Replacements in a minibinder against a glutathione S-transferase C-terminal domain-containing protein

The target is a glutathione S-transferase C-terminal domain-containing protein from Gammaproteobacteria.

Target sequence: MEWETRARYDESIFFVLTELEQGLWTNGKHRFALPEEHRVSDILPTATFEFNKAVSTLSHWFDGDRFVLGEQFTMADIILAHTLNWAESFEFVVPEKLLNYKNRMYAREACKRALAKAG

Its site is mostly helical, with a nonpolar stretch around M75, I78 and Y106, an aromatic region around W25, F32, H82 and W86, and a basic edge at R113 and K117. The binder has 74 residues, forming two helices joined by a loop.

Starting binder sequence: SEEEKLIKKYMKKMDKQKYLKKKVAKEADNGYEGTDNDDDIDEEFEELFEMLLEAQIEMDKIIKEIKKARKKKS

The predicted pose of the binder on its target:
């Protein structure tokens, strides 16, 4: 029972940090972080395509209701909500249900306290 | 070289964000134990989220400065 929950948690975090995040990393690198001679502007549409595919995959197993693992808030929600916020900041298309979820996570009192300290 | 300084600063913040997310994932021994209380995040997890948000806010500011510097050169 605990191992099954831990496995789902690890799988969710792994998906977010690899599949979901990689298009954002690629976009940021080729727009801002790489030296000009190493930037490949033609890769930017591929980064968008890959993010759209990853967020579509996420939508197949998480509809934005409650929390990513189900009934309880976990650190996986922090990681996912932050990544969705990053995608929104880069003007990637995030489905409305997932944006609503992200806003709900950011509206939690502990998250509002963290935002106030960070800002 | 102004743009080069900004790019290096951005890369440092990207690396910090990456490190913090890995740290959150590693500290997960208790992180998957959920809570019904919306206010009940232990102090360590709140602190890590604060640092993650700070890195993102700084990256957004640097992006604006890079865009401004590039427009000035065009």
């Amino acid at each position: 029972m605990e191992w099954e929950t831990r496995a789902r948690y690890d799988e969710s975090i792994f998906f977010v940090l690899t599949e979901l995040e990689q298009g954002l990393w690629t976009n940021g690198k080729h727009r801002f972080a790489l030296p000009e001679e190493h930037r490949v502007s033609d890769i930017l549409p591929t980064a968008t395509f890959e993010f759209n595919k990853a967020v579509s995959t996420l939508s197949h197993w998480f509809d934005g209701d409650r929390f990513v693992l189900g009934e309880q808030f976990t650190m996986a929600d922090i990681i996912l909500a932050h990544t969705l916020n990053w995608a929104e900041s880069f003007e990637f298309v995030v489905p409305e249900k997932l944006l609503n979820y992200k806003n709900r996570m950011y509206a939690r009192e502990a998250c509002k306290r963290a935002l106030a300290k960070a800002g | 070289s102004e743009e080069e300084k900004l790019i290096k600063k951005y890369m440092k913040k990207m690396d910090k964000q990456k490190y913090l997310k890995k740290k959150v994932a590693k500290e997960a021994d208790n992180g998957y134990e959920g809570t019904d209380n919306d206010d009940d995040i232990d102090e360590e997890f709140e602190e890590l989220f604060e640092m993650l948000l700070e890195a993102q806010i700084e990256m957004d500011k640097i992006i604006k400065e890079i865009k401004k510097a590039r427009k000035k050169k065009s």

All structures and binding changes described here are computed, and none has been confirmed by measurement. Each trial is compared with the baseline, the best design up to that point. Replacement positions always refer to the binder.

Trial 1. Binding affinity following M to R at position 11 and F to M at position 45 is predicted to be higher. In the first helix, arginine keeps the contact with target A33 and adds a hydrogen bond to its backbone. In the second, phenylalanine touched only target M75, whereas the flexible methionine also reaches F73, T74 and I78. Either could explain the gain, and both are carried forward.

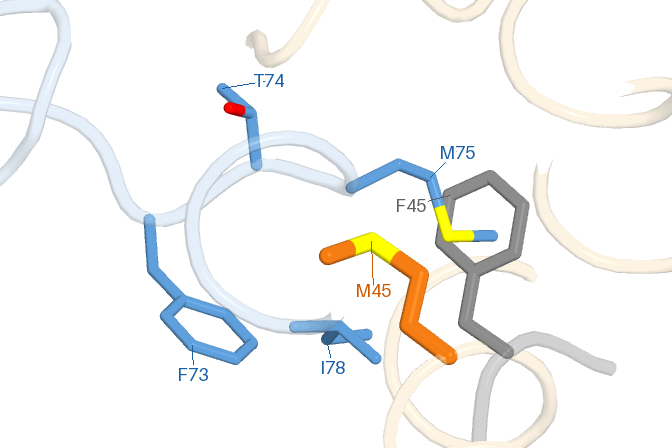
F to M at position 45 beside target F73, T74, M75 and I78, with the old side chain gray, the new one orange and target residues blue. In every panel, a dashed line is a polar contact in that particular model; the text goes by what most predictions agree on, which may be fewer bonds.

Trial 2. The variant with E to D at position 50 and Q to L at position 56 is a much weaker binder in the prediction. The shorter aspartate pairs with target K117 instead of R113. Leucine shifts from target W86 to H82 and offers no polar group to this partly polar surface. Either may be costly, and the baseline stands.

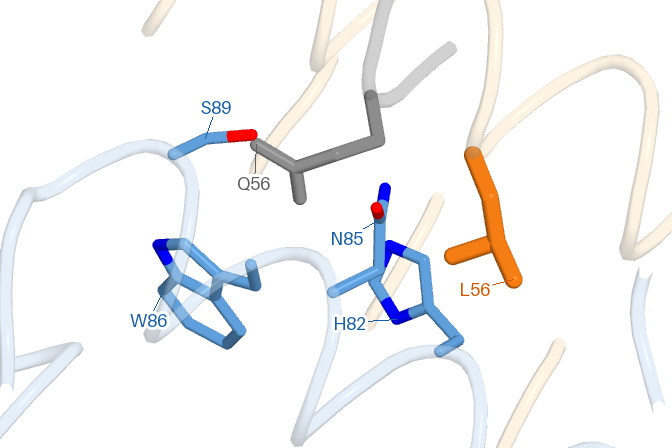
Q to L at position 56, with target H82, N85, W86 and S89.

Trial 3. Modelling L to V at position 52 and L to K at position 53 suggests far poorer binding. Valine still touches target H82. Lysine loses target A114 and brings a charge among Y106, C111 and L115, a plausible penalty in such nonpolar surroundings. Neither is kept.

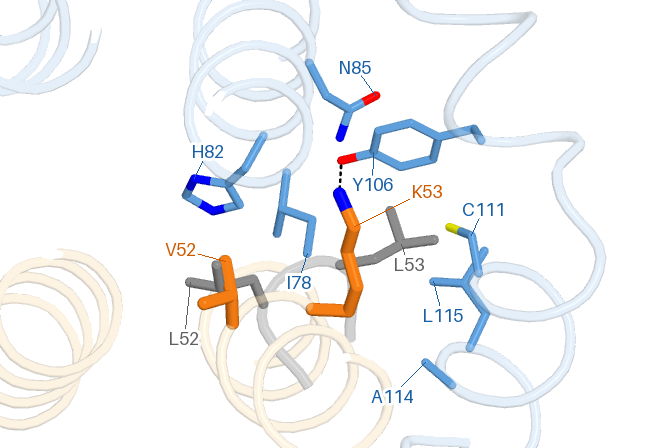
L to K at position 53 and L to V at position 52, with target H82, Y106, C111, A114 and L115.

Trial 4. With R to F at position 11, E to D at position 33 and F to A at position 49, predicted binding is greatly reduced. The variant cannot be placed reliably on the target and is dropped. Binder F49 lay against target F73, I78, A81, M105, Y106 and C111, so removing its ring is the likeliest cause, although the arginine's hydrogen bond is also forfeited.

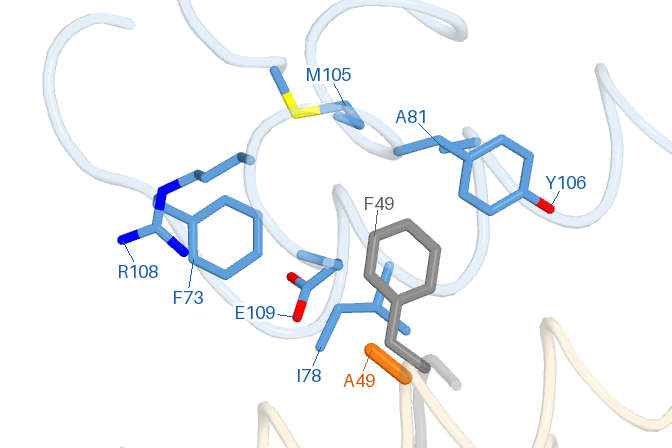
F to A at position 49, with target F73, I78, A81, M105 and Y106.

Trial 5. Checked computationally, L to E at position 52 with I to A at position 57 looks like a severe downgrade. No dependable binding arrangement emerges, and the baseline stays. The leucine rested on target H82 and the isoleucine on L115 and A118, so giving up both nonpolar side chains may undermine the second helix's hold.

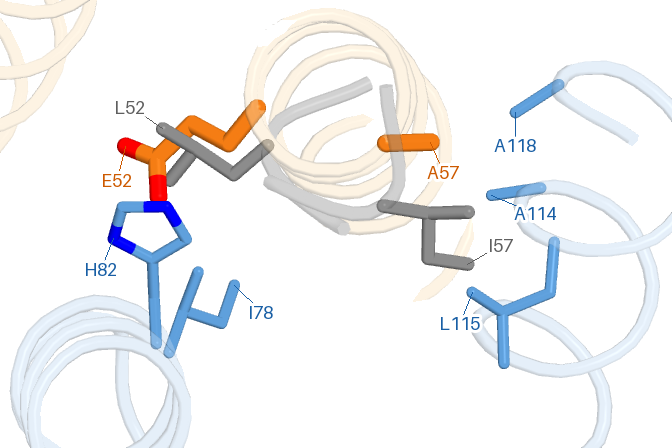
L to E at position 52 and I to A at position 57, with target H82, L115 and A118.

Trial 6. E to V at position 27 with K to Y at position 61 is expected to make the binder inferior to the baseline. Valine touches target M75 as glutamate did, while tyrosine loses the lysine's marginal contact with target A118. These small differences do not clearly explain the decline, and both replacements are discarded.

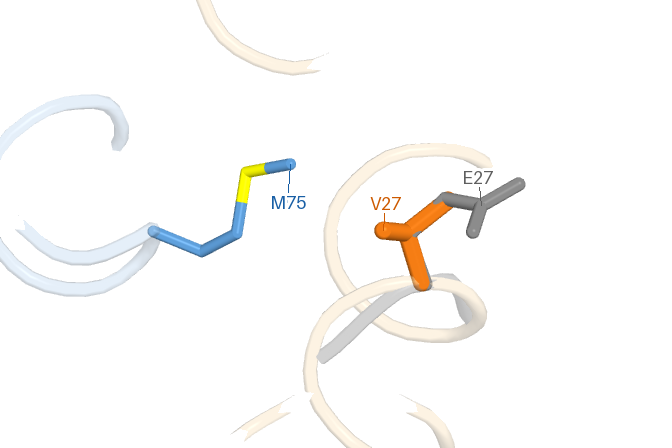
E to V at position 27, with target M75.

Trial 7. Computed affinity following K to L at position 21, A to V at position 28 and E to L at position 54 is about unchanged. Position 21 gives up a salt bridge to target E21 and hydrogen bonds to H82 and T83, and now lies against L17 and I79. Valine keeps target Y9 but loses M75, and position 54 keeps target A114 but loses its salt bridge to K117. Nonpolar packing may offset the polar losses. The baseline is retained.

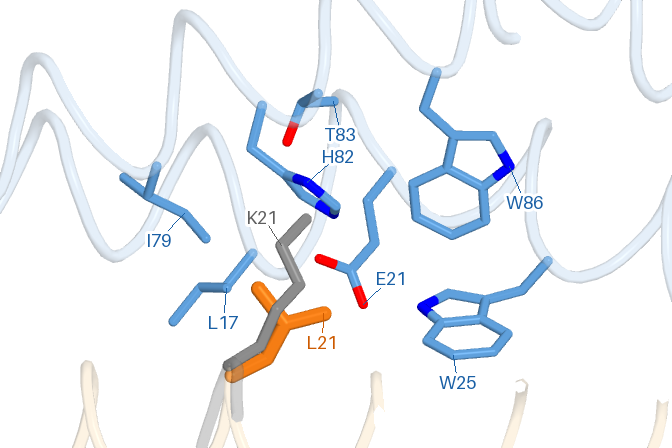
K to L at position 21, with target L17, E21, I79, H82 and T83.

Trial 8. The variant with E to D at position 50, L to Y at position 53 and R to L at position 70 is predicted to bind far more weakly. It finds no convincing placement and is set aside. Tyrosine may be too bulky for the space between target Y106, C111, A114 and L115. However, the baseline's salt bridge to target R113 and hydrogen bond to the R31 backbone also depend on replaced residues.

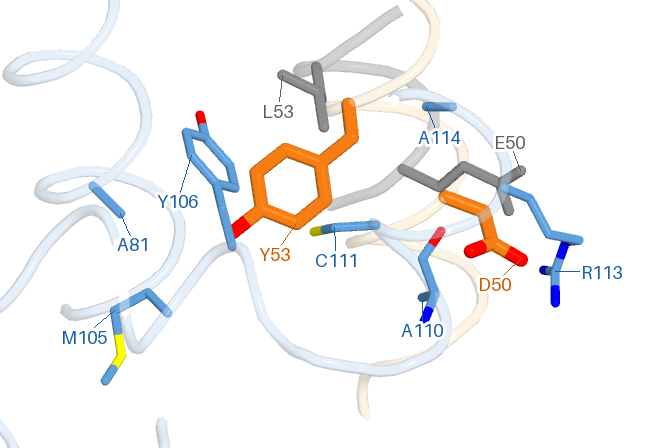
L to Y at position 53 and E to D at position 50, overlaid on the baseline's pose, with target Y106, C111, R113 and A114.

Trial 9. Modelling K to Q at position 18, E to F at position 27 and I to A at position 57 suggests poorer binding. Glutamine exchanges contact with target W25 for a hydrogen bond to E21, and phenylalanine only grazes M75. Alanine cannot reach target L115 or A118, which, together with trial 5, points tentatively to a need for nonpolar bulk at position 57. None is kept.

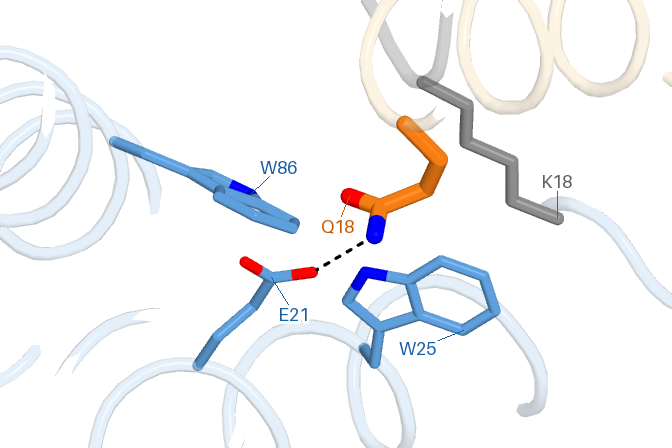
K to Q at position 18, with target E21, W25 and W86.

Trial 10. With K to I at position 18 and K to N at position 67, predicted binding is comparable to the baseline. Isoleucine preserves the contact with target W25. Asparagine removes a positive charge near target R31, but hardly reaches it or F32, and no benefit is apparent. The baseline continues.

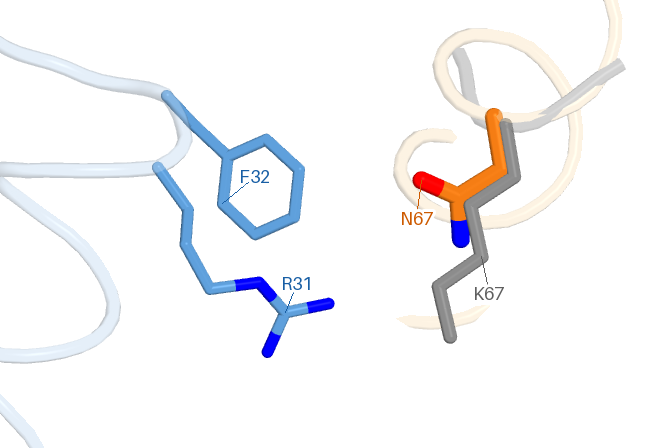
K to N at position 67, with target R31 and F32.

Trial 11. In the calculations, L to Q at position 52 with Q to S at position 56 looks like a downgrade. The new glutamine stays on target H82, and serine hydrogen-bonds to that histidine but leaves W86. The bond may not repay the reduced nonpolar cover of these rings. Both are discarded.

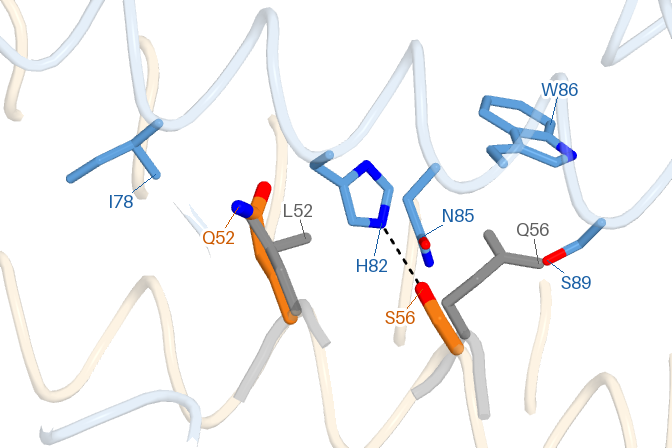
Q to S at position 56 and L to Q at position 52, with target H82, N85 and W86.

Trial 12. E to I at position 33, L to A at position 53 and E to L at position 54 together are expected to make the binder superior to the baseline. Loop position 33, previously without a steady partner, now nestles against target M1, Y9 and T74. Alanine retains only target Y106, while the new leucine covers A114, K117 and A118, and binder E50 gains a salt bridge to K117. The added packing plausibly outweighs what position 53 loses. All three enter the baseline.

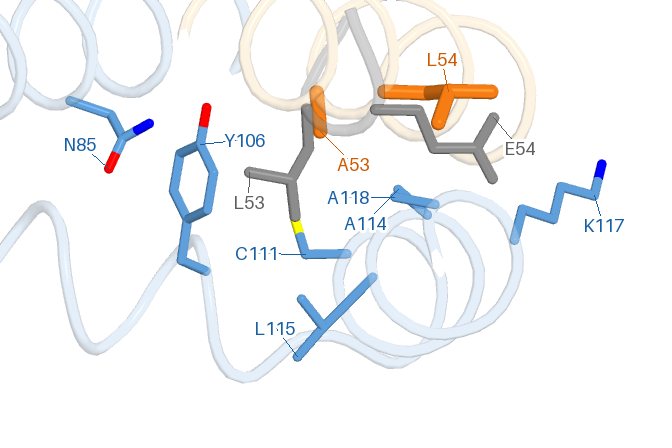
L to A at position 53 and E to L at position 54, with target Y106, A114, K117 and A118.

Trial 13. Predicted affinity following I to Q at position 7, V to I at position 24 and D to A at position 29 is higher. The old isoleucine only brushed the target, whereas glutamine meets target A33 and L34 and hydrogen-bonds to the A33 backbone, as binder R11 ceases to. Position 24 stays on target M75 and I79, and position 29 keeps its backbone bond to R6. The individual contributions are unresolved, and all three are carried forward.

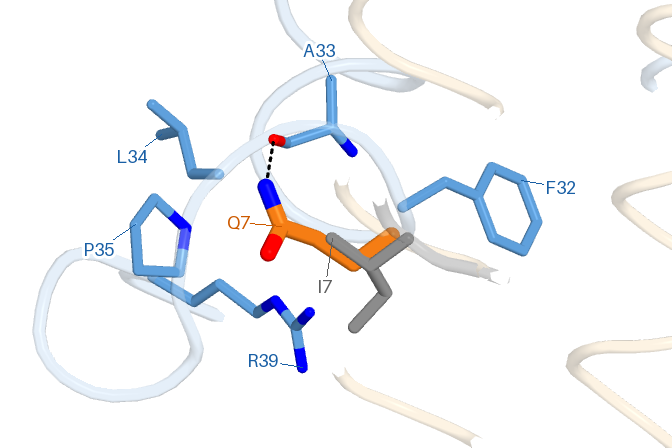
I to Q at position 7, with target F32, A33, L34 and R39.

Trial 14. The variant with E to Y at position 27 and A to G at position 28 binds much like the baseline in the prediction. Tyrosine makes fuller contact with target M75, while glycine loses Y9 but keeps the backbone bond to R6. The effects may cancel or simply be small. Neither is adopted.

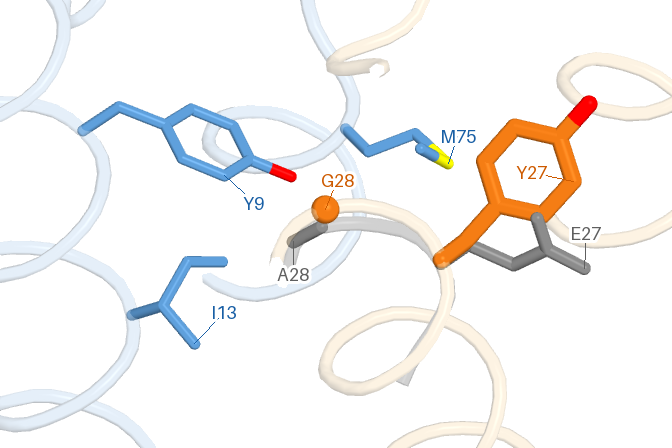
A to G at position 28 and E to Y at position 27, with target Y9, I13 and M75.

Trial 15. Modelling E to Y at position 27 with M to K at position 59 suggests essentially unchanged binding. Tyrosine again rests on target M75, and lysine just reaches W86 where methionine had no steady partner. Extra contact from position 27 thus appears to add little, and the baseline stands.

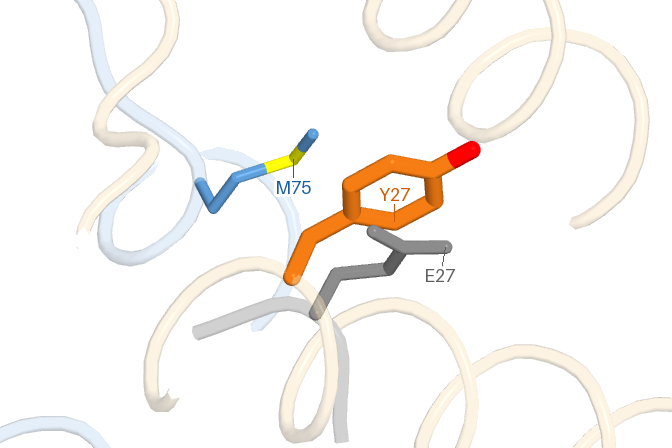
E to Y at position 27, with target M75.

Trial 16. With E to L at position 3 and E to P at position 50, predicted binding is reduced. Position 3 loses its salt bridge to target R39, and position 50 loses those to R113 and K117, retaining only A114. Proline may also distort the second helix. Both glutamates stay in the baseline.

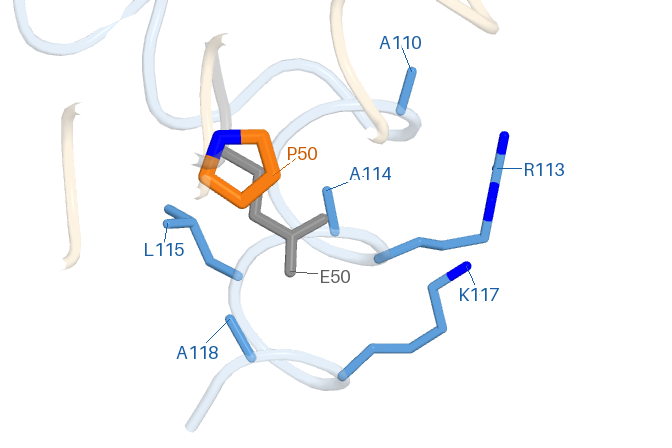
E to P at position 50, with target A110, R113, A114 and K117.

Trial 17. Computationally, Q to S at position 7 with M to N at position 45 looks like an even exchange. Serine gives up packing but hydrogen-bonds to target R39 and the F32 and A33 backbones. Asparagine keeps target M75 and I78 but loses F73 and T74. New bonds may balance lost packing, and the baseline is unchanged.

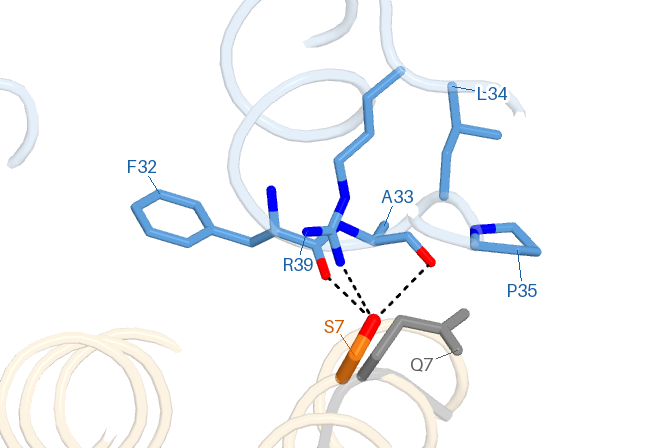
Q to S at position 7, with target F32, A33, L34 and R39.

Trial 18. L to Y at position 52 with I to Q at position 57 is expected to make the binder far inferior to the baseline. Tyrosine adds a hydrogen bond to target H82, but binder Q17 loses its own bond to that residue. Glutamine scarcely reaches target L115 and A118 and leaves A114, probably weakening this nonpolar patch. Neither is kept.

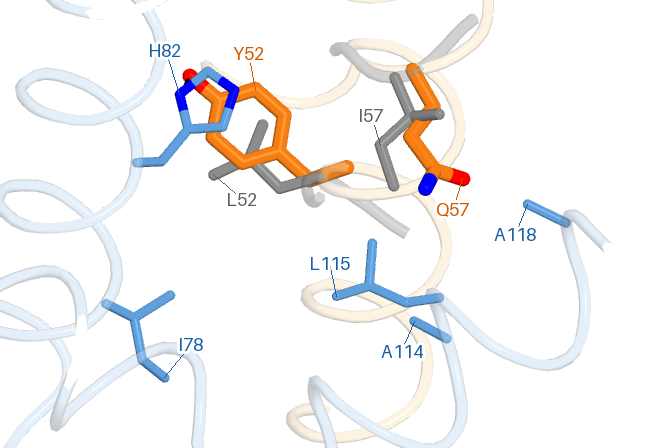
I to Q at position 57 and L to Y at position 52, with target H82, A114, L115 and A118.

The best design is that of trial 13, which includes the replacements from trials 1 and 12. It is predicted to bind far better than the starting binder, with a confidently modelled interface.

Final binder sequence: SEEEKLQKKYRKKMDKQKYLKKKIAKEAANGYIGTDNDDDIDEEMEELFEMLALAQIEMDKIIKEIKKARKKKS

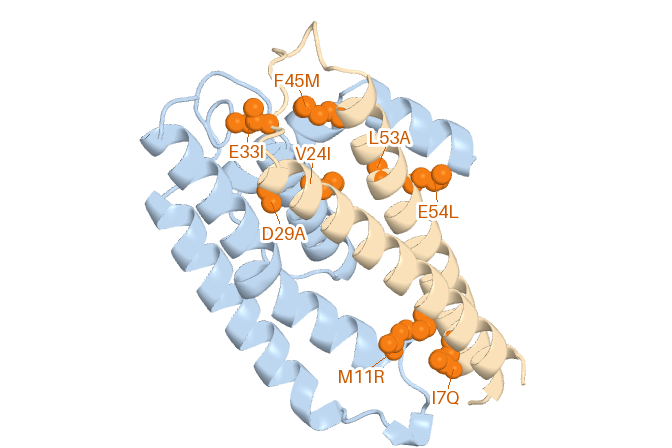
The final complex, with the target pale blue, the binder pale orange and side chains that differ from the start as orange spheres.

The predictions favor a nonpolar face on the binder's second helix: F49 against target F73, I78 and Y106, L52 against H82, and I57 against A114, L115 and A118. Every trial altering one of these fares worse, although none alters it alone. The same holds for binder E50, paired with target R113 and K117, and binder Q56, beside target H82, N85 and W86.

The favored combinations also place a small residue at position 53, leucine at 54, methionine at 45 and isoleucine at loop position 33. On the first helix, they supply a hydrogen-bond donor at position 7 or 11 for the target A33 backbone, and a nonpolar side chain at 24 for target M75 and I79. Binder K21 makes several polar contacts but appears replaceable, and tyrosine at 27 brings no evident gain. The predictions argue against charge or a large ring at position 53, aspartate or proline at 50, and small or polar side chains at 52 and 57.